This site on a carboxymuconolactone decarboxylase family protein from Shimia posed a problem of mixed chemistry. Its mostly helical surface placed leucine, methionine, proline and tryptophan among acidic and basic side chains, so a binder had to cover nonpolar patches without stranding the charges between them.

The target sequence, possibly one domain of the protein, was: MPNFPLHTPETAPQKARMILEQTQKRLGFIPTMYAKQAEAPVLLETYRLVDAAFETTSLAPMERLVVLMTVSRYHNCDFCMSAHSWRAQASKLPNDLRNALRAGVPTGDIRLDALADFAHAMVDKRGEVSNADVQAFMDAGFDQRQALEIIVGIAAKIMTNFTNRLASTPPNPQFGSENLWTADPKTTETQG

The starting design, a 63-residue minibinder, was: MTLDEFRLRLIEIAFSGSDAAVELFEEAKKQGYLTDEEIETLEKIKDSDDYIVKYREFLKELK

Predicted starting complex, target first:
Amino acid sequence: MPNFPLHTPETAPQKARMILEQTQKRLGFIPTMYAKQAEAPVLLETYRLVDAAFETTSLAPMERLVVLMTVSRYHNCDFCMSAHSWRAQASKLPNDLRNALRAGVPTGDIRLDALADFAHAMVDKRGEVSNADVQAFMDAGFDQRQALEIIVGIAAKIMTNFTNRLASTPPNPQFGSENLWTADPKTTETQG
Amino acid sequence: MTLDEFRLRLIEIAFSGSDAAVELFEEAKKQGYLTDEEIETLEKIKDSDDYIVKYREFLKELK
Repeated sequence: MPNFPLHTPETAPQKARMILEQTQKRLGFIPTMYAKQAEAPVLLETYRLVDAAFETTSLAPMERLVVLMTVSRYHNCDFCMSAHSWRAQASKLPNDLRNALRAGVPTGDIRLDALADFAHAMVDKRGEVSNADVQAFMDAGFDQRQALEIIVGIAAKIMTNFTNRLASTPPNPQFGSENLWTADPKTTETQG
Repeated sequence: MTLDEFRLRLIEIAFSGSDAAVELFEEAKKQGYLTDEEIETLEKIKDSDDYIVKYREFLKELK
């Protein structure tokens, strides 16, 4: 079984060390995802650039969170869903909104739900969304620029979701048990 | 920008480490969500270690 170590600044390849040290200072801990990505410094570096780029899009902070959680839930990424739950709680997001995003059910906000549906369709259909998918997105008040900006968020989450699924990234203790998320096990139906 | 969006953006910046805090604080001042004292507090927190923890505590006190 391949082992993907949880790096510290002391064990990490040199190119990742400064990132881990600066993150430790800023957060008070190293996200276990960063510790895993540090094995390949180019992945950690590139993820951080793409994540920062997504922050500069025309999507509002709540809209960015909806995209990130929708894509992470689609990929069954326990780490990312837990981390985003923690960030939502830290931001004092209403519990019913946070819980809807965690459960993958409609939030009740027409605009946010259309955004989630479009982000889901983009990953599920590998970009080959229907004209109807695009029209529903536009009808909710989004534009062509924002359809493309979502791709930046999807790219960021592929880099994180794939890391965490490949490397079995554990949640950080700092997230707290109330923010942990575990993908629902698929029930193997006994048909008949 | 709403107050809920301000909270989300603050935590987003703190987690990512992006250098967008100055713009955020200027927008919050423009919108009137925060007092001058609260803005000064946020600026001091930004210069400290573990500032995401301190921002979380700040947001608990914010109405």

Every structure here was modelled, and every gain, loss or tie was a computed estimate rather than a measurement.

At the start, the binder's first helix laid Leu8 against the target's Pro61, Met62, Ser91 and Leu93, and Phe15 against its Leu27, Trp86 and Arg87. Between them, binder Arg9 and Glu12 formed salt bridges with target Glu55 and Arg64, respectively. Binder residues 50 to 52, leading into the fourth helix, made backbone hydrogen bonds with target Lys25 and Arg26. Replacements were always made in the binder, and each trial was compared with the reference, the best design up to that point.

The first trial combined Ser16 to Asn with Asp49 to Gly, and came out far behind in the prediction. Ser16, in the first helix, had donated a hydrogen bond to the target's Glu55, while Asp49, in a loop, had only grazed its Lys25. The variant could not be placed reliably on the target. A longer amide might have missed Glu55, or glycine might have loosened the loop, but the two effects could not be separated.

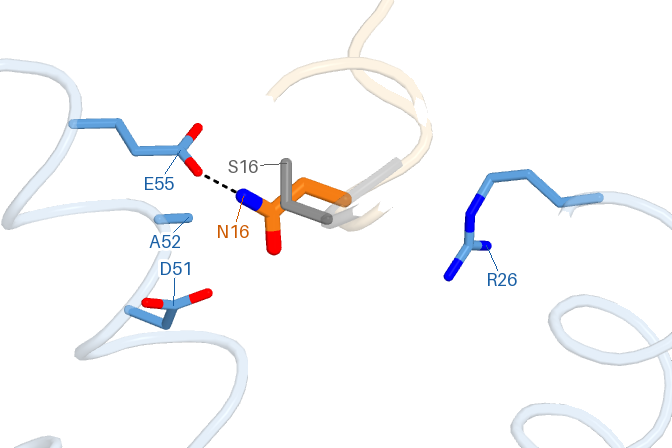
Ser16 to Asn near target Arg26, Asp51 and Glu55, with the old side chain in gray, the new one in orange and target residues in blue. Here and below, any dashes link polar atoms that lie close in one sampled model; a bond that most other predictions lack is treated as absent in the text.

The second trial paired Glu12 to Gln with Phe15 to Tyr. It scored far below the reference, again without a dependable binding position. Glutamine removed the charge that had paired with target Arg64, and tyrosine added a hydroxyl to the ring lying against target Leu27 and Trp86. Either could have contributed.

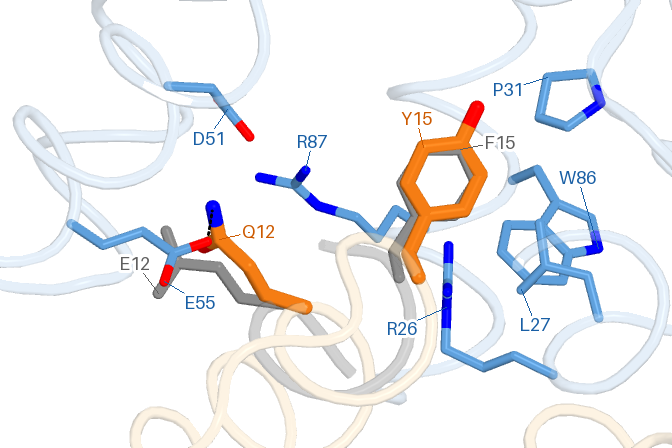
Glu12 to Gln and Phe15 to Tyr, with target Leu27, Asp51, Glu55, Trp86 and Arg87.

With Glu12 to Trp in the third trial, the modelled interface deteriorated. The indole hydrogen-bonded to target Asp51 and rested against Glu55, His84 and Arg87, but the salt bridge to Arg64 was gone. The binder's Arg9 also lost its bridge to Glu55, and its Ile11 shifted from Arg87 and Ser91 toward Trp86. The added surface apparently did not repay the lost charge pairs.

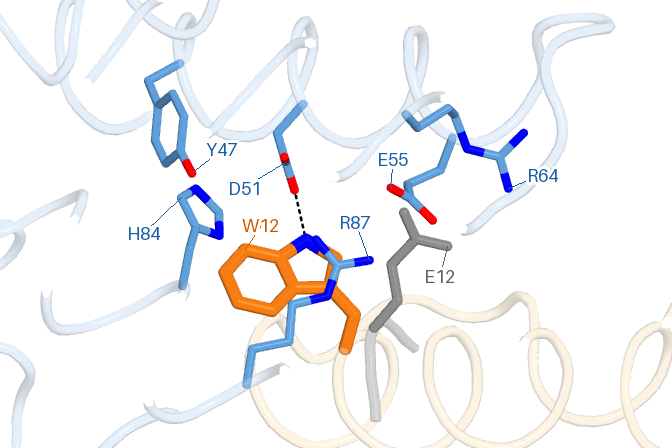
Glu12 to Trp among target Asp51, Glu55, Arg64, His84 and Arg87.

Leu59 to Met, the fourth trial, fell far behind in the prediction. Leucine, in the fourth helix, had only skimmed target Ala90, Ser91 and Lys92. Methionine settled against Ser91 and made a backbone hydrogen bond with Lys92, while binder Ser18 lost its bond to target Glu55. These modest changes did not explain so large a drop.

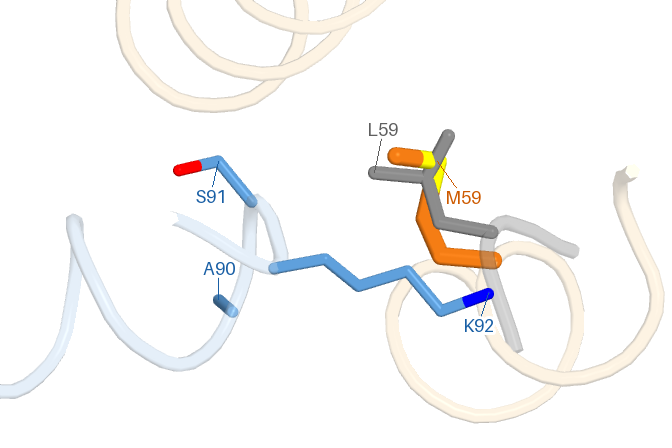
Leu59 to Met beside target Ala90, Ser91 and Lys92.

The fifth trial tested Leu59 to Phe, which scored below the reference. The ring leaned on target Lys92, and the binder's Arg7 and Arg56 gained hydrogen bonds to the target's Ser91 backbone and Gln89, respectively. Arg56, however, left target Trp86, suggesting that the larger residue rearranged its surroundings without improving the fit.

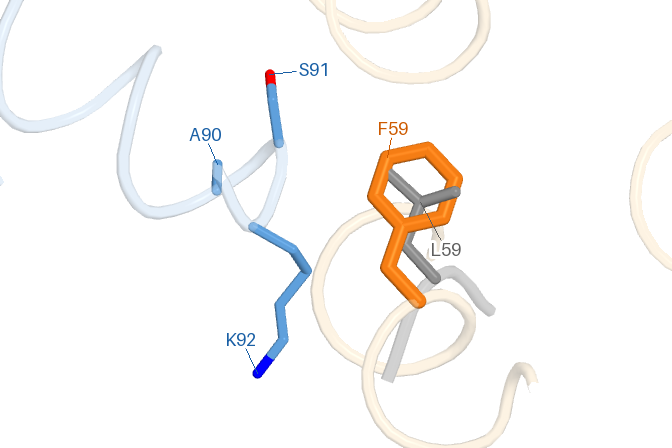
Leu59 to Phe, shown with target Ala90, Ser91 and Lys92.

In the sixth trial, Glu12 to Gln was made alone, and the modelled interface deteriorated. The amide hydrogen-bonded to target Asp51 and Arg87 instead of pairing with Arg64. Binder Ser16 and Ser18 both let go of Glu55, and Phe15 exchanged Arg87 for Pro31. Although glutamate sat near the like charge of target Glu55, both neutral substitutes did worse, which suggested that its salt bridge outweighed the repulsion.

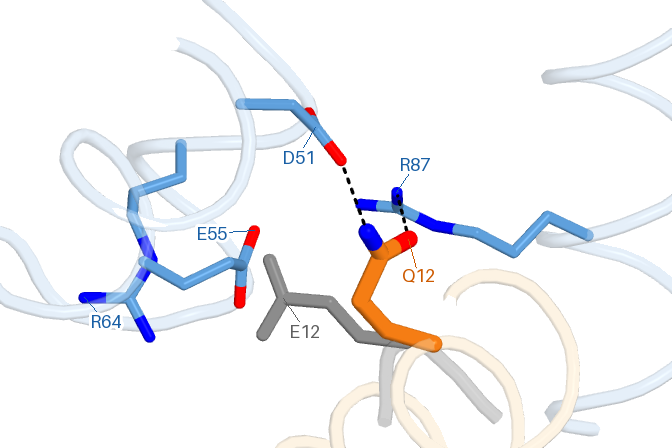
Glu12 to Gln amid target Asp51, Glu55, Arg64 and Arg87.

Leu8 to Ile and Phe15 to Tyr made up the seventh trial, which came out behind in the prediction. Both residues kept the same target partners, so the contacts offered no explanation. Isoleucine suits a helix less well than leucine, and a hydroxyl is costly to bury, but neither replacement was tested alone.

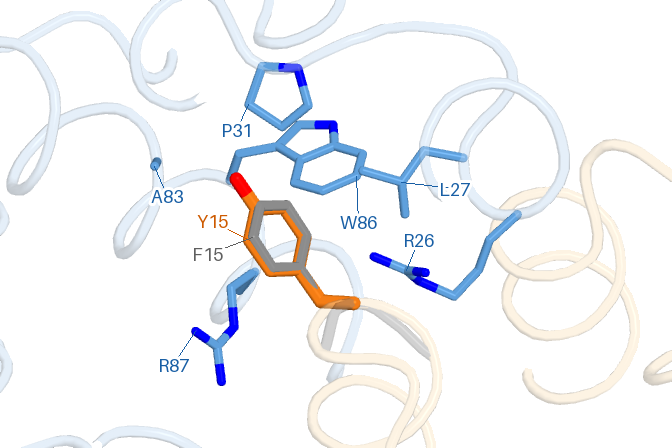
Phe15 to Tyr near target Leu27, Pro31, Trp86 and Arg87.

The eighth trial, Leu59 to Tyr, scored far below the reference. Leucine's light touch on target residues 90 to 92 gave way to a complex too uncertain to interpret. Since tyrosine fared worse than phenylalanine, its hydroxyl may have been an additional burden.

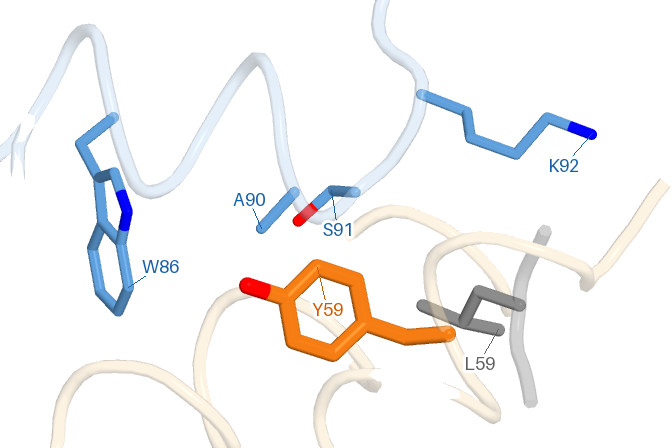
Leu59 to Tyr, laid onto the earlier design's pose, with target Trp86, Ala90, Ser91 and Lys92.

The modelled interface deteriorated sharply with Leu3 to Pro in the ninth trial. Neither residue made steady contact with the target, and the only interface loss was the bond from binder Ser18 to target Glu55. Proline may have disturbed the start of the first helix or removed packing within the binder.

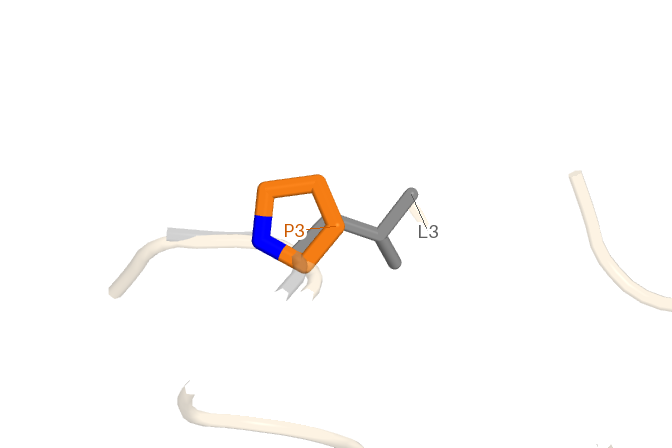
Leu3 to Pro, with no target residue close enough to be drawn.

Leu59 to Thr left the tenth trial far behind in the prediction. Threonine hydrogen-bonded to the backbone of target Ala90, and binder Glu12 gained a salt bridge to Arg87, but Phe15 lost its packing on Arg87 and Ser18 its bond to Glu55. Every substitute so far had lost ground at this barely engaged position, so leucine may have mattered mainly for the binder's own packing.

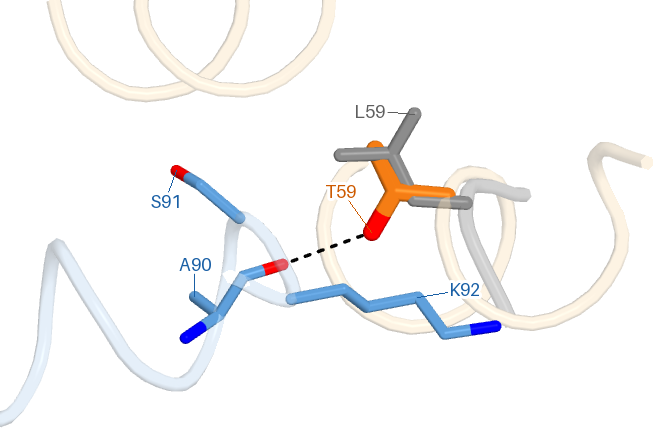
Leu59 to Thr next to target Ala90, Ser91 and Lys92.

The eleventh trial joined Phe15 to Trp with Leu62 to Met, and the modelled interface improved. Tryptophan kept the backbone hydrogen bond to target Arg26 and the packing on Leu27, Trp86 and Arg87, while also reaching Pro31 and Phe175. The larger ring appeared to fill this mostly nonpolar pocket more completely. Met62, in the binder's tail, just brushed target Lys92, where leucine had made no steady contact. Binder Asp50 settled against target Gly28, and Ser18 lost its bond to Glu55, so that bond was evidently dispensable. This trial alone could not divide the credit, and both replacements were carried into the new reference.

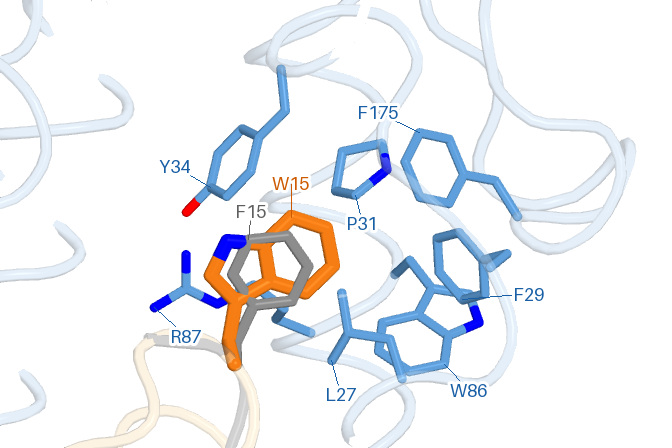
Phe15 to Trp among target Leu27, Pro31, Trp86, Arg87 and Phe175.

The twelfth trial, Trp15 to Phe with Met62 retained, scored below that reference. The smaller ring still met target Leu27 and Arg87 but lost Pro31, Trp86 and Phe175. This reversal isolated a predicted benefit of tryptophan, while leaving the value of Met62 unsettled.

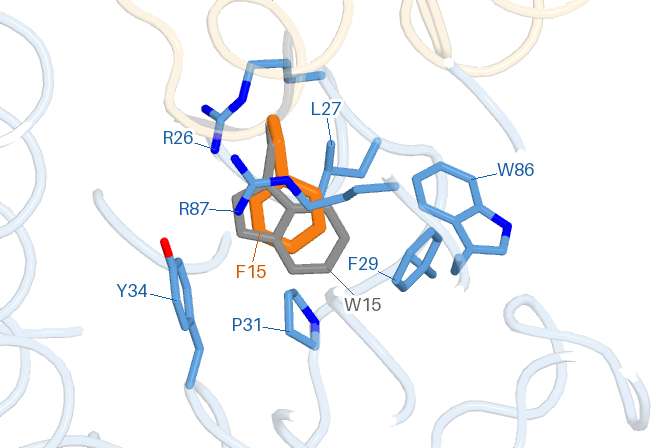
Trp15 to Phe with target Leu27, Pro31, Trp86 and Arg87.

Arg9 to Tyr came out behind in the prediction in the thirteenth trial. Tyrosine preserved the packing on target Pro61 and removed a positive charge near Arg64, but gave up the salt bridge to Glu55. Binder Asp50 also lost its hydrogen bond to the Gly28 backbone. Trp15 gained target Phe29 and Ser18 recovered Glu55, yet these gains seemed insufficient to replace the charge pair.

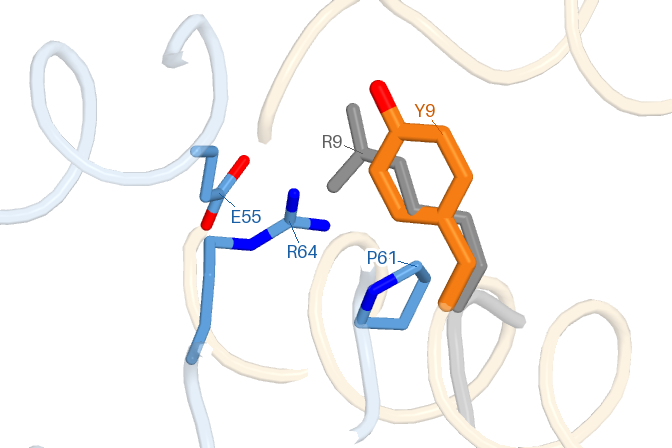
Arg9 to Tyr near target Glu55, Pro61 and Arg64.

In the fourteenth trial, Ile52 to Leu scored about level with the reference. Leucine covered target Leu27 and Trp86 as isoleucine had, and kept the backbone bond to Arg26, although binder Asp50 lost its bond to Gly28. The patch seemed to accept either aliphatic shape, and Ile52 stayed.

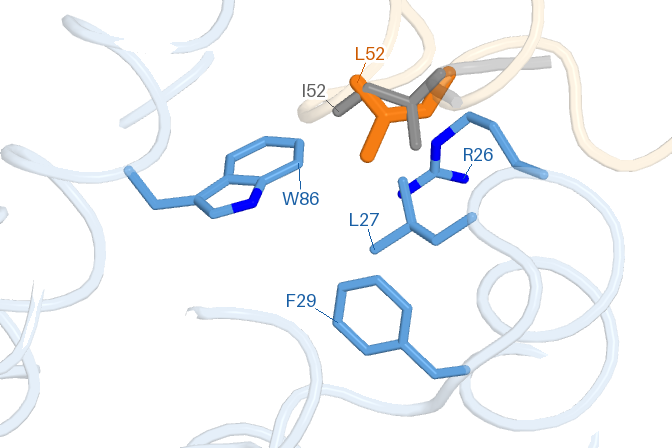
Ile52 to Leu beside target Arg26, Leu27, Phe29 and Trp86.

The fifteenth trial made Glu5 to Asp and came out ahead in the prediction. Glutamate, early in the first helix, had simply rested on target Pro61. Aspartate kept that contact and added a hydrogen bond to the backbone of target Met62, against which binder Asp4 now packed. The shorter side chain probably placed its carboxylate better for an exposed backbone amide near the start of a target helix. Asp5 joined Trp15 and Met62 in the binder that became the reference.

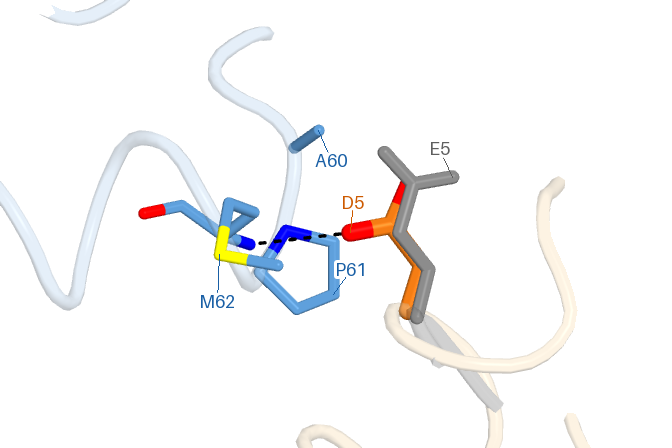
Glu5 to Asp with target Ala60, Pro61 and Met62.

Leu59 to Ile, the sixteenth trial, left the modelled interface essentially unchanged in quality. Isoleucine packed more closely on target Ser91 and Lys92, without apparent benefit. It was the only substitute tolerated here, consistent with a preference for a branched hydrocarbon of leucine's size, though it was tested on a later reference than the others. Leu59 was retained.

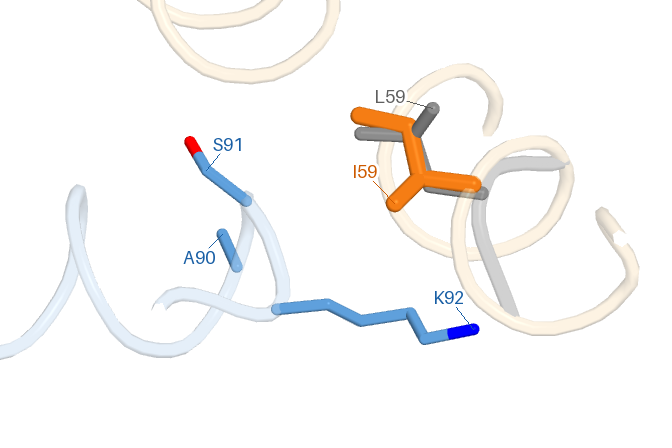
Leu59 to Ile against target Ala90, Ser91 and Lys92.

The seventeenth trial combined Tyr51 to Val with Ile52 to Lys and scored below the reference. Valine kept the backbone bond to target Arg26 but lost the ring's packing against it. Lysine still lay on target Leu27 and Trp86, bringing a charge to a nonpolar patch. Either change could have been responsible.

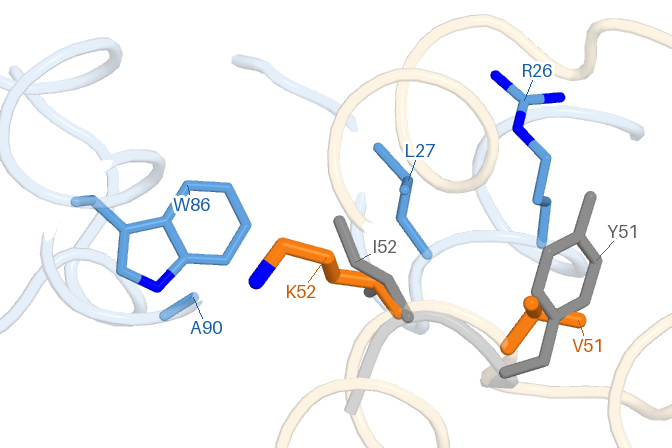
Tyr51 to Val and Ile52 to Lys near target Arg26, Leu27, Trp86 and Ala90.

The best design overall came from the fifteenth trial and carried Glu5 to Asp, Phe15 to Trp and Leu62 to Met. It scored far above the start, with a confidently predicted interface.

Its sequence was: MTLDDFRLRLIEIAWSGSDAAVELFEEAKKQGYLTDEEIETLEKIKDSDDYIVKYREFLKEMK

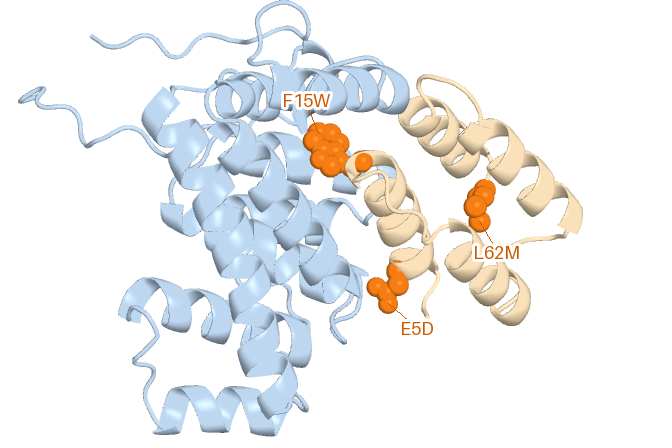
The final complex, with the target in pale blue, the binder in pale orange and the side chains that differ from the start as orange spheres.

For this target, the predictions favored a first helix with tryptophan at binder position 15, filling the pocket of target Leu27, Pro31, Trp86, Arg87 and Phe175, and aspartate at position 5, meeting the target's Met62 backbone. Between these, they favored binder Arg9 and Glu12 as counter-charges to target Glu55 and Arg64. The binder's Leu8 and Ile11 supplied nonpolar packing around target Ser91, and its Ser16 bonded to Glu55, though none was varied alone. On the fourth helix, leucine or isoleucine suited positions 52 and 59, while Tyr51 and the adjoining loop held the target's Lys25 to Gly28 stretch, largely through backbone bonds.

The predictions disfavored neutral residues at binder positions 9 and 12, proline at 3, and aromatic, polar or unbranched side chains at 59. Tyrosine at 15 and lysine at 52 appeared only in losing pairs and remained suspect. Extra contacts often accompanied a poorer predicted result, and the supported gains came from refining side chains already at the interface while keeping the salt bridges intact.